User: The target is a DUF433 domain-containing protein from Cyanophyceae.

Target sequence: MSRTQVSTEHISINPEIRFGKPCITGTRIAVIDIVNCYLNLSESLEDIAKDYNLSLASVHAAMAYYYDHREELEIRRAEGEAFAQDFAKNNPSLLQEKLRNLKGE

Starting nanobody, numbered sequentially along the chain: EVQLVESGGGVVQPGGSLRLSCAASGSTSNTLMMAWYRQAPGKQRELVALIIFDGRIRSADSVKGRFTISRVNAKDTVYLQMNSLRPEDTALYYCYMNVDVPFGNAGYWGQGTLVTVSS

Predicted structure:
């Protein structure tokens, strides 16, 4: 019983789903989606589970996965925000109003 | 390059109705979710209703039965039908959109449209 833990399969990666992002198994709901709702939009994990029709276990597994891979996922989140050109801080050269890639980057 | 434009706000008496709309420009079909949030003076921004483009919709308990979110097919446009409006619904209503991008997701906020419910 204590050998193979059940439910280590809450999170899976499929290269054809969501650009290969970690997702709740069997869905297109990525870990980063849940993190955004929780950390940026200040929704409770219980409400997130209801919103996405997910078990509370899966939502907590997503947060656990995030904290276990936080550096990687935060780098990817920052790259996505820079790509989307809607921010904020720092040096989003991509964001100069679609100045595109600066010439000669 | 994605811009969200809300419209449909205004002044209405209690019991009245309004329909808010939010249109995204420059977006693709990678939209994951759209939502309406509101912020009343002195309060935190709160979710009003959301639509997940895999099919689920949800409204906050405070507006359940009175507000309905809907989406226009093939476009990133969302509506909020607001019925039986009450003074406590007075707020700046914001459209939010989240899209899938290669390395993460991206969230966009509109500028907001004001709804005032007053007798």
């Amino acid at each position: 019983m204590s050998r193979t833990q059940v439910s280590t399969e809450h999170i899976s990666i499929n290269p054809e789903i969501r650009f290969g992002k970690p997702c709740i198994t069997g869905t297109r709901i990525a870990v980063i989606d849940i993190v955004n709702c929780y950390l940026n939009l200040s929704e409770s994990l219980e409400d997130i589970a209801k919103d996405y029709n997910l078990s509370l276990a899966s939502v907590h597994a997503a947060m656990a996965y995030y904290y276990d891979h936080r550096e990687e996922l935060e780098i990817r989140r920052a790259e996505g925000e820079a790509f989307a050109q809607d921010f904020a801080k720092n040096n989003p050269s991509l964001l100069q109003e679609k100045l595109r890639n600066l010439k000669g980057e | 390059e994605v811009q969200l434009v809300e419209s449909g706000g205004g002044v209405v008496q209690p019991g009245g109705s309004l329909r808010l709309s939010c249109a995204a420009s420059g977006s693709t079909s990678n939209t994951l979710m759209m939502a309406w949030y509101r912020q009343a003076p002195g309060k935190q921004r709160e979710l009003v209703a959301l639509i997940i483009f895999d099919g689920r919709i949800r409204s906050a308990d405070s507006v359940k039965g009175r507000f309905t979110i809907s989406r226009v097919n093939a476009k990133d446009t969302v509506y909020l039908q607001m019925n039986s409006l009450r003074p406590e619904d007075t707020a700046l209503y914001y459209c939010y959109m989240n899209v899938d991008v290669p390395f993460g997701n991206a969230g966009y906020w509109g500028q907001g449209t004001l709804v005032t419910v007053s007798s």

Expert: All structures and binding effects discussed here are computed predictions rather than experimental measurements.

User: What does T to V at position 28 of the binder do?

Expert: It is expected to enhance affinity greatly, and this mutant becomes the current lead. Neither side chain at this CDR1 position keeps contact with the target, so the effect is probably indirect. Binder F53 now packs against target I29 and binder N105 hydrogen-bonds to the backbone of target I32, while binder P102 leaves target F83.

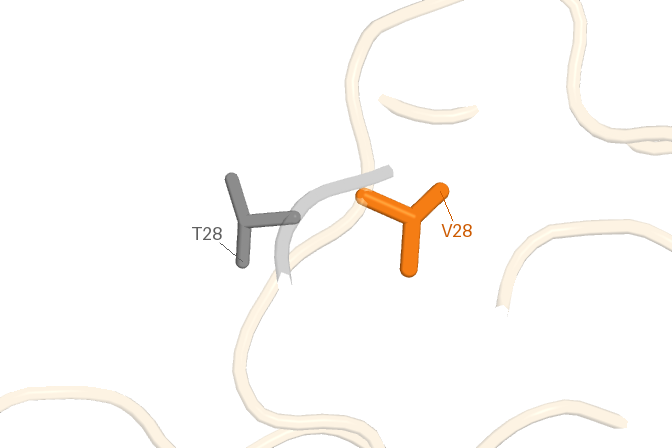
T to V at position 28, with no target residue near enough to draw; close-ups show the old side chain in gray, the new in orange and target residues in blue. Each close-up shows one of several predicted models, with close polar atoms joined by dashes; the text counts only contacts that most of the models share.

User: What about L to V at position 32?

Expert: This is predicted to be very harmful. In CDR1, L32 rests against target R18, whereas the shorter valine meets target D33 instead. The binder shifts and its N105 loses the backbone hydrogen bond, suggesting that leucine's reach helps seat the loop.

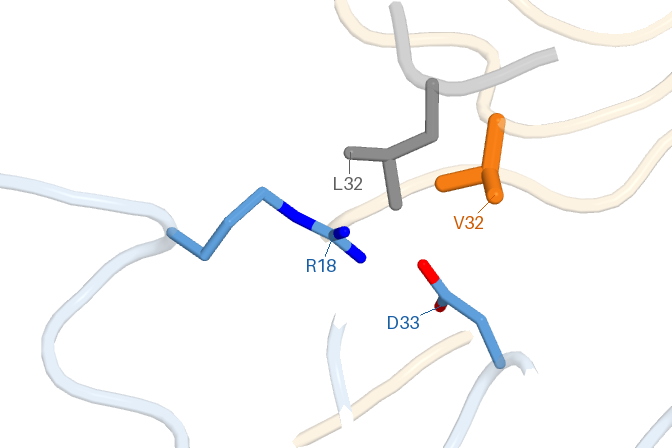
L to V at position 32, with target R18 and D33.

User: Suppose M to L at position 33 comes with D to T at position 100.

Expert: The pair is expected to reduce affinity sharply, and no reliable binding arrangement emerges. In CDR1, M33 only grazes target L41 and Y52, but D100 in CDR3 forms salt bridges with target R18 and K21. Losing that charge is a plausible cause, though the mutations are not separated.

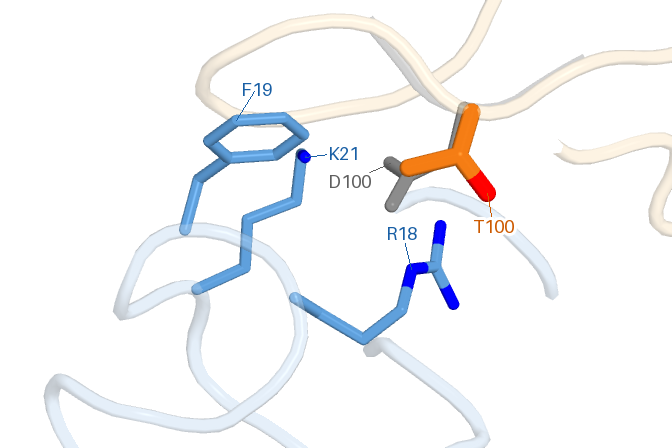
D to T at position 100, overlaid on the current lead's pose, with target R18, F19 and K21.

User: And Y to R at position 96?

Expert: The mutation is predicted to be highly harmful. At the base of CDR3, Y96 hydrogen-bonds to target N36 and packs against target L41. With arginine the binder cannot be placed confidently, perhaps because a flexible, charged side chain suits that leucine poorly.

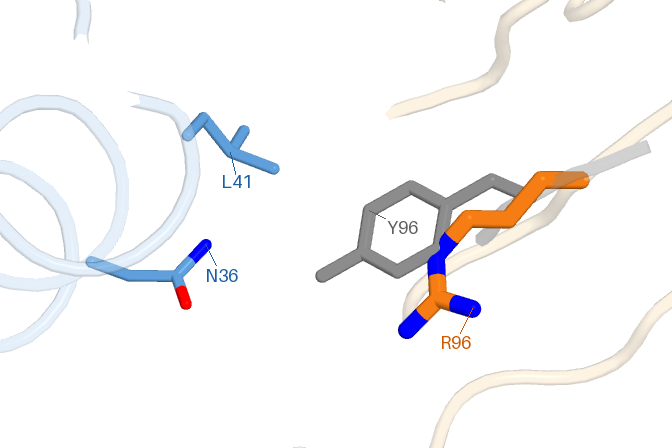
Y to R at position 96, with target N36 and L41.

User: How does P to S at position 102 fare?

Expert: It is expected to reduce affinity. Both residues lie against target F19, but binder N105 loses its bond to the backbone of target I32. Proline's rigidity may help hold CDR3 in shape.

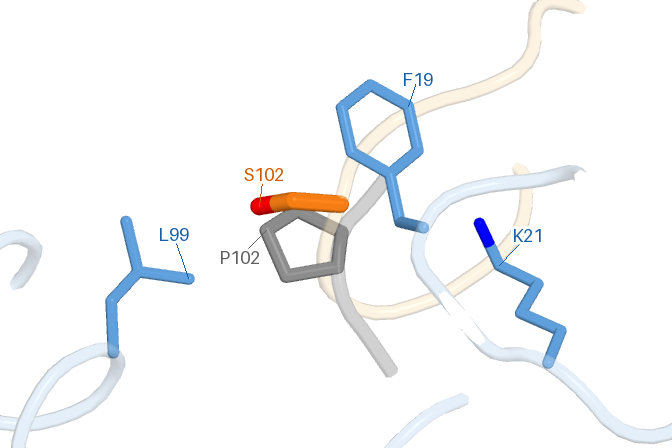
P to S at position 102, with target F19, K21 and L99.

User: What happens with R to Y at position 56?

Expert: A large reduction in affinity is expected. This CDR2 arginine hydrogen-bonds to the backbone of target D51 and Y52, at the end of a helix where a positive charge is often favorable. Tyrosine bonds to the backbone of target K50 instead. Binder P102 regains target F83, but the binder's F53 packing and N105 backbone bond disappear.

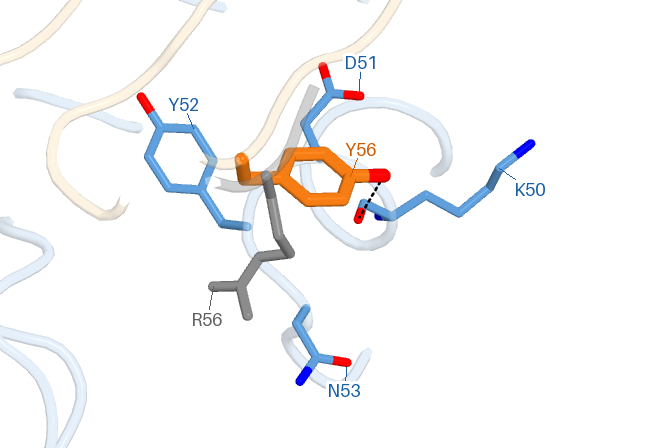
R to Y at position 56, with target K50, D51, Y52 and N53.

User: What about M to R at position 33?

Expert: This is predicted to be helpful, and the mutant takes over as the current lead. Methionine only brushes the target, while arginine forms a salt bridge with target E43. Binder framework residue Y37 also gains a hydrogen bond to that glutamate. A long, positive side chain seems well matched to this acidic spot.

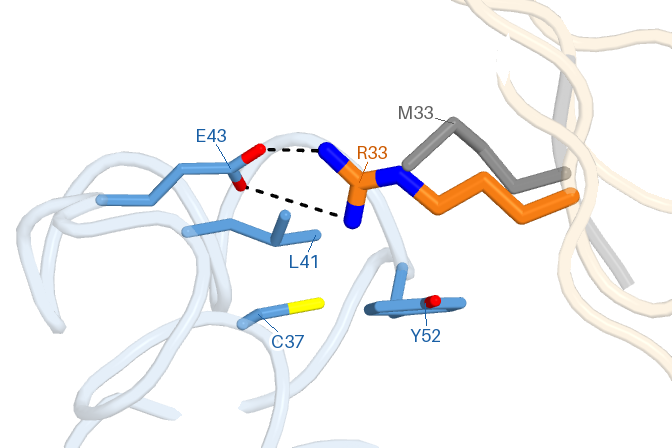
M to R at position 33, with target C37, L41, E43 and Y52.

User: Next is I to K at position 52 with F to Q at position 103.

Expert: Together they are predicted to be very harmful. In CDR2, lysine keeps isoleucine's packing on target Y52 and bonds to the backbone of target D51. In CDR3, glutamine packs against target R76 and E79, which phenylalanine only skims. However, the binder moves, and its L50, F53 and R56 lose contacts. That disruption of CDR2 may outweigh the gains, though neither mutation is isolated.

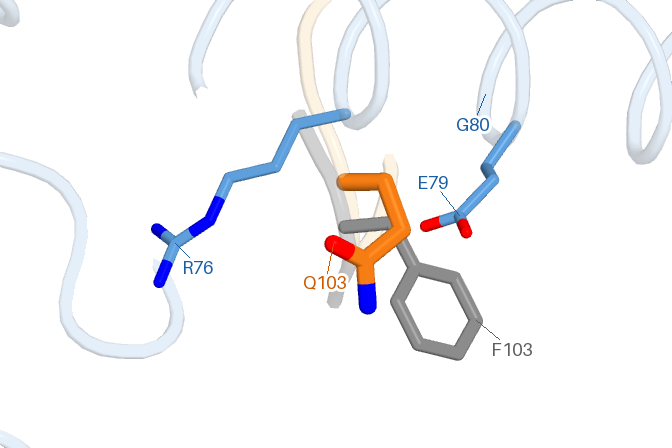
F to Q at position 103, with target R76, E79 and G80.

User: What if L to D at position 32, D to S at position 100, F to D at position 103 and Y to F at position 108 are combined?

Expert: That is expected to reduce affinity severely. Binder D32 forms a salt bridge with target R18 but sits near the like-charged target D33. Binder S100 gives up the salt bridges to target R18 and K21, binder D103 makes little contact, and binder F108 only grazes target A84, where tyrosine packed. The pose shifts too, so the blame cannot be assigned.

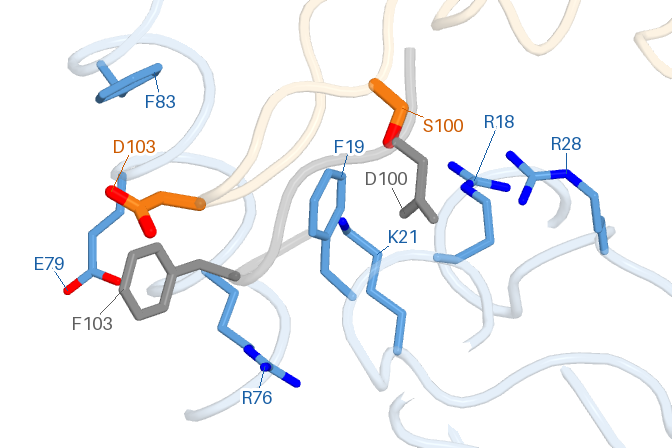
F to D at position 103 and D to S at position 100, with target R18, F19, K21, R28, R76, E79 and F83.

User: And D to Q at position 100 alone?

Expert: It is predicted to be strongly harmful. Glutamine still packs against target R18 and F19 and hydrogen-bonds to R18, but being neutral it forms no salt bridges. The negative charge appears to be what matters.

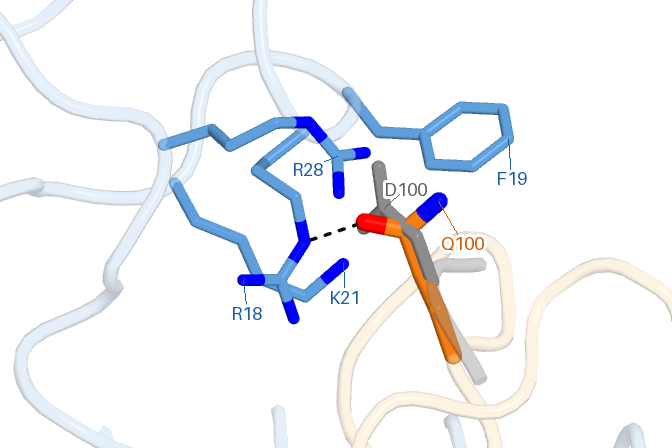
D to Q at position 100, with target R18, F19, K21 and R28.

User: How about D to G at position 100?

Expert: This too is expected to reduce affinity greatly. Glycine loses the packing as well as the charge pairing, leaving just a glancing contact with target R18.

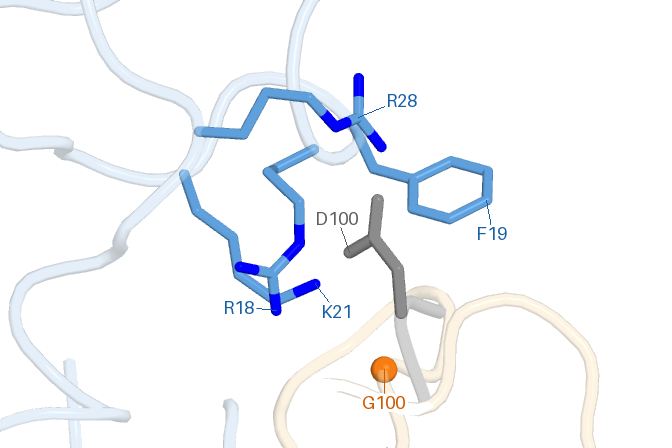
D to G at position 100, with target R18, F19, K21 and R28.

User: What does N to D at position 105 do?

Expert: It is predicted to be harmful. This CDR3 asparagine hydrogen-bonds to target D33 and the backbone of target I32, while aspartate hardly reaches the target. Its side chain cannot donate hydrogen bonds and is probably repelled by target D33.

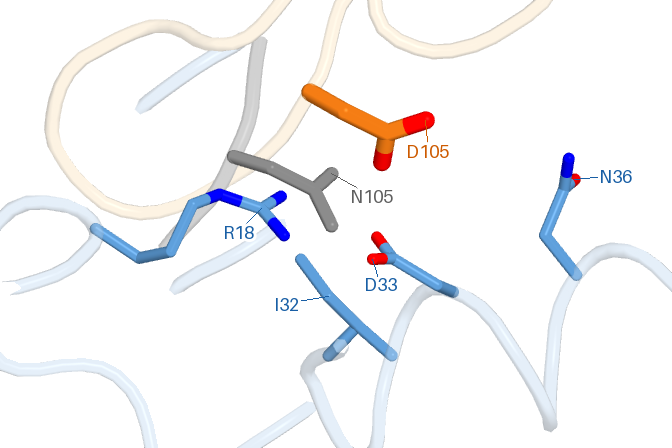
N to D at position 105, with target R18, I32, D33 and N36.

User: Consider N to G at position 30 with N to E at position 98.

Expert: The pair is expected to enhance affinity and gives the new current lead. Position 30 in CDR1 makes no lasting contact either way. In CDR3, the longer E98 hydrogen-bonds to target N36, which asparagine only brushed, despite the nearby negative charge of target D33. Binder N105 also gains a bond to target R18. These bonds may explain the gain, but glycine could contribute through loop shape.

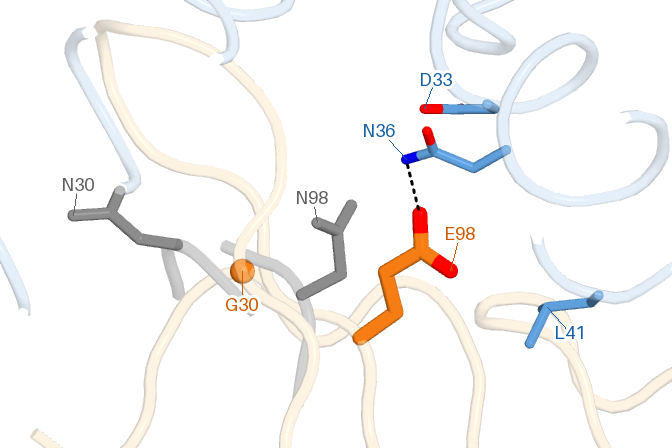
N to E at position 98 and N to G at position 30, with target D33, N36 and L41.

User: And L to F at position 32?

Expert: Affinity is expected to fall. Phenylalanine keeps target R18 and adds target I29, D33 and Y52. The pose shifts, with binder R33 reaching target D51 and Y52 and binder P102 reaching target F83. These added contacts do not explain the loss, but leucine may simply fit better than either a smaller or a larger residue.

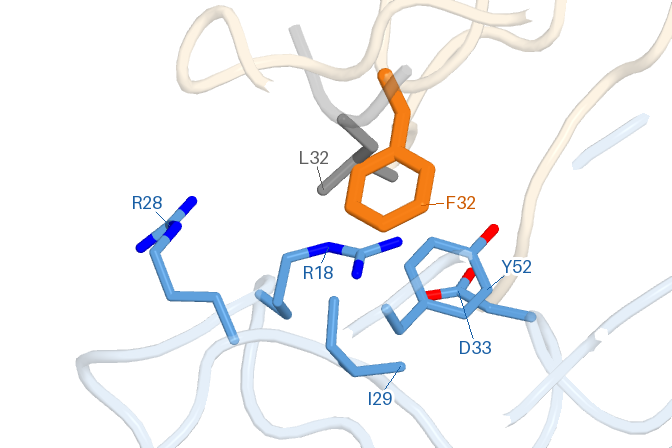
L to F at position 32, with target R18, R28, I29, D33 and Y52.

User: What about G to D at position 26, S to T at position 27, R to Y at position 33 and F to W at position 103?

Expert: The set is predicted to be very harmful, leaving no dependable model of the complex. Positions 26 and 27 in CDR1 had no stable target contact. Tyrosine cannot keep binder R33's salt bridge with target E43, and tryptophan adds bulk where binder F103 meets target E79. Any of the mutations could contribute.

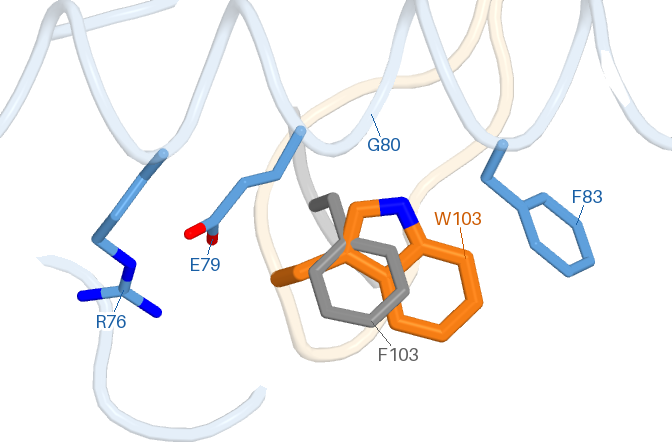
F to W at position 103, with target R76, E79, G80 and F83.

User: How does a mutant fare with T to I at position 31, I to T at position 57, G to T at position 104 and A to I at position 106?

Expert: It is predicted to be helpful and becomes the current lead. Positions 31 in CDR1 and 57 in CDR2 still make no steady contact. In CDR3, T104 keeps glycine's backbone hydrogen bond to target K21 and adds packing on target R77 and G80, while I106 reaches target A84, which alanine did not. As the pose adjusts, binder P102, F103 and N105 gain contacts with target F83, R76 and K21, respectively. Fuller packing against this helix is a likely reason, though no single mutation can be credited.

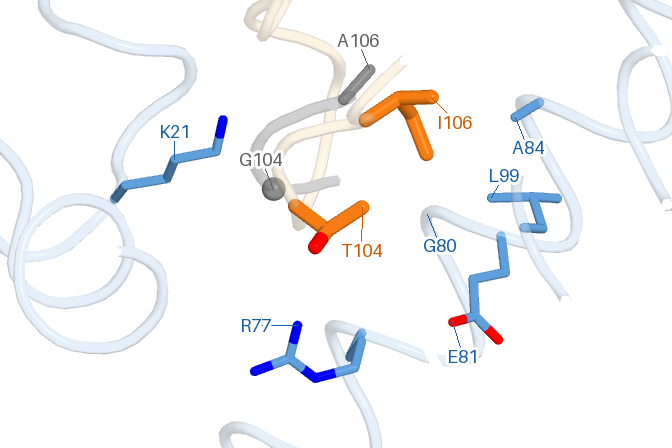
G to T at position 104 and A to I at position 106, with target K21, R77, G80, E81, A84 and L99.

User: What happens with E to Y at position 98?

Expert: The mutation is expected to reduce affinity. Tyrosine removes the like-charge pairing with target D33, packs there and bonds to the backbone of target I32. However, the hydrogen bond to target N36 is lost, and binder I106 leaves target A84. The bulky ring may displace part of CDR3.

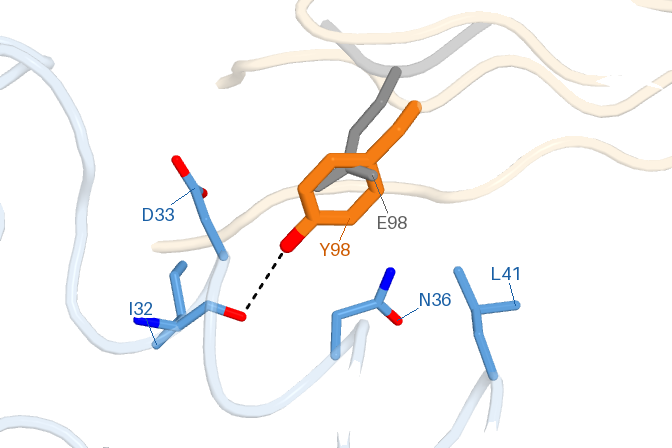
E to Y at position 98, with target I32, D33, N36 and L41.

User: And R to K at position 58, Y to T at position 96, F to Y at position 103 and Y to R at position 108?

Expert: This combination is predicted to be highly harmful. In CDR2, R58 forms salt bridges with target E43, D47 and D51, whereas lysine merely packs against D51. Binder T96 loses target L41, and binder Y103 keeps target R76 but loses E79 and G80. Position 108 has no steady contact either way. The pose shifts, and several losses probably add up.

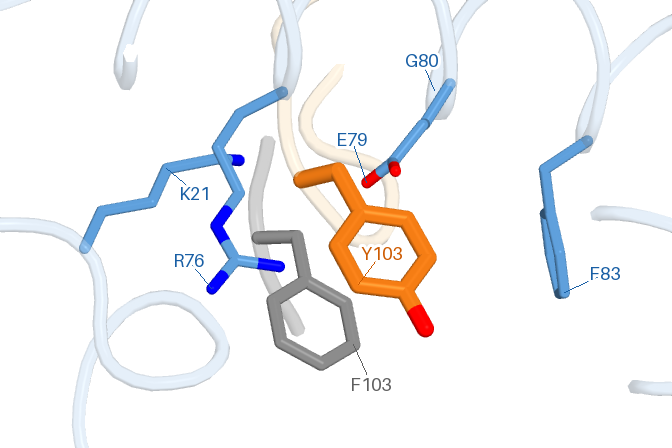
F to Y at position 103, with target K21, R76, E79, G80 and F83.

User: What about R to I at position 33 with R to H at position 58?

Expert: The pair is expected to reduce affinity. Binder I33 loses the salt bridge with target E43, and binder H58 trades arginine's salt bridges for a hydrogen bond to target D51. Binder Y37 gains packing on target L41, which apparently cannot offset the lost positive charges.

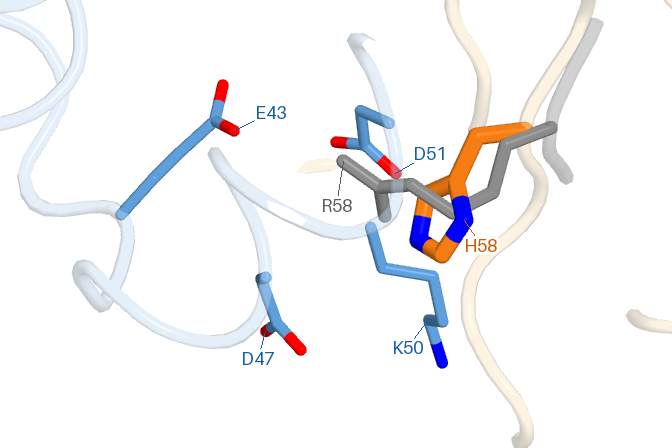
R to H at position 58, with target E43, D47, K50 and D51.

User: Which design comes out best, and what does this target want?

Expert: The best is the current lead, with a confidently modelled interface and far stronger predicted binding than the start. It carries V28, G30, I31, R33, T57, E98, T104 and I106.

Its sequence: EVQLVESGGGVVQPGGSLRLSCAASGSVSGILRMAWYRQAPGKQRELVALIIFDGRTRSADSVKGRFTISRVNAKDTVYLQMNSLRPEDTALYYCYMEVDVPFTNIGYWGQGTLVTVSS

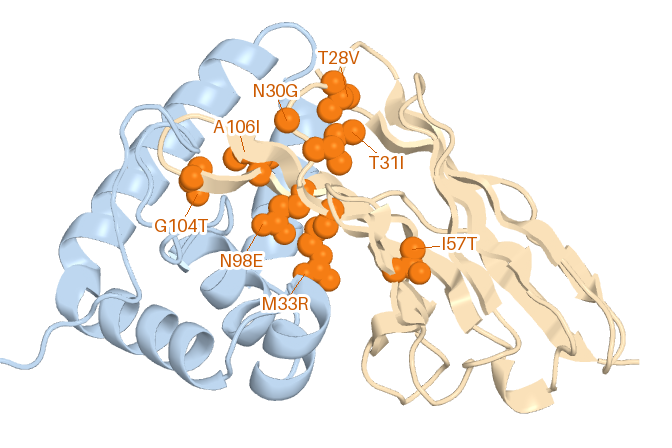
The whole final complex, with the target in pale blue, the binder in pale orange and side chains that differ from the start as orange spheres.

The predictions favor matching charges at two patches. The target's basic R18 and K21 want aspartate at binder position 100, while its acidic E43, D47 and D51 suit arginines at binder positions 33 and 58, although 58 changes only alongside other mutations.

For hydrogen bonds, they favor binder R56 at the backbone of target Y52, binder N105 at target R18, K21 and D33, and binder E98 at target N36. For packing, they favor the binder's medium-sized L32 on target R18, aromatic Y96 on target L41 and rigid P102 on target F19 and F83. Binder F103, T104 and I106 cover the target helix from R76 to A84, though their individual contributions are unresolved. Valine is favored at binder position 28 even without direct contact.

In the binder, the predictions argue against neutralizing position 100, making 105 acidic, putting arginine at 96 or serine at 102, resizing 32, and placing tyrosine at 56 or 98. Extra contacts at one position are not enough if the rest of the interface fits less well.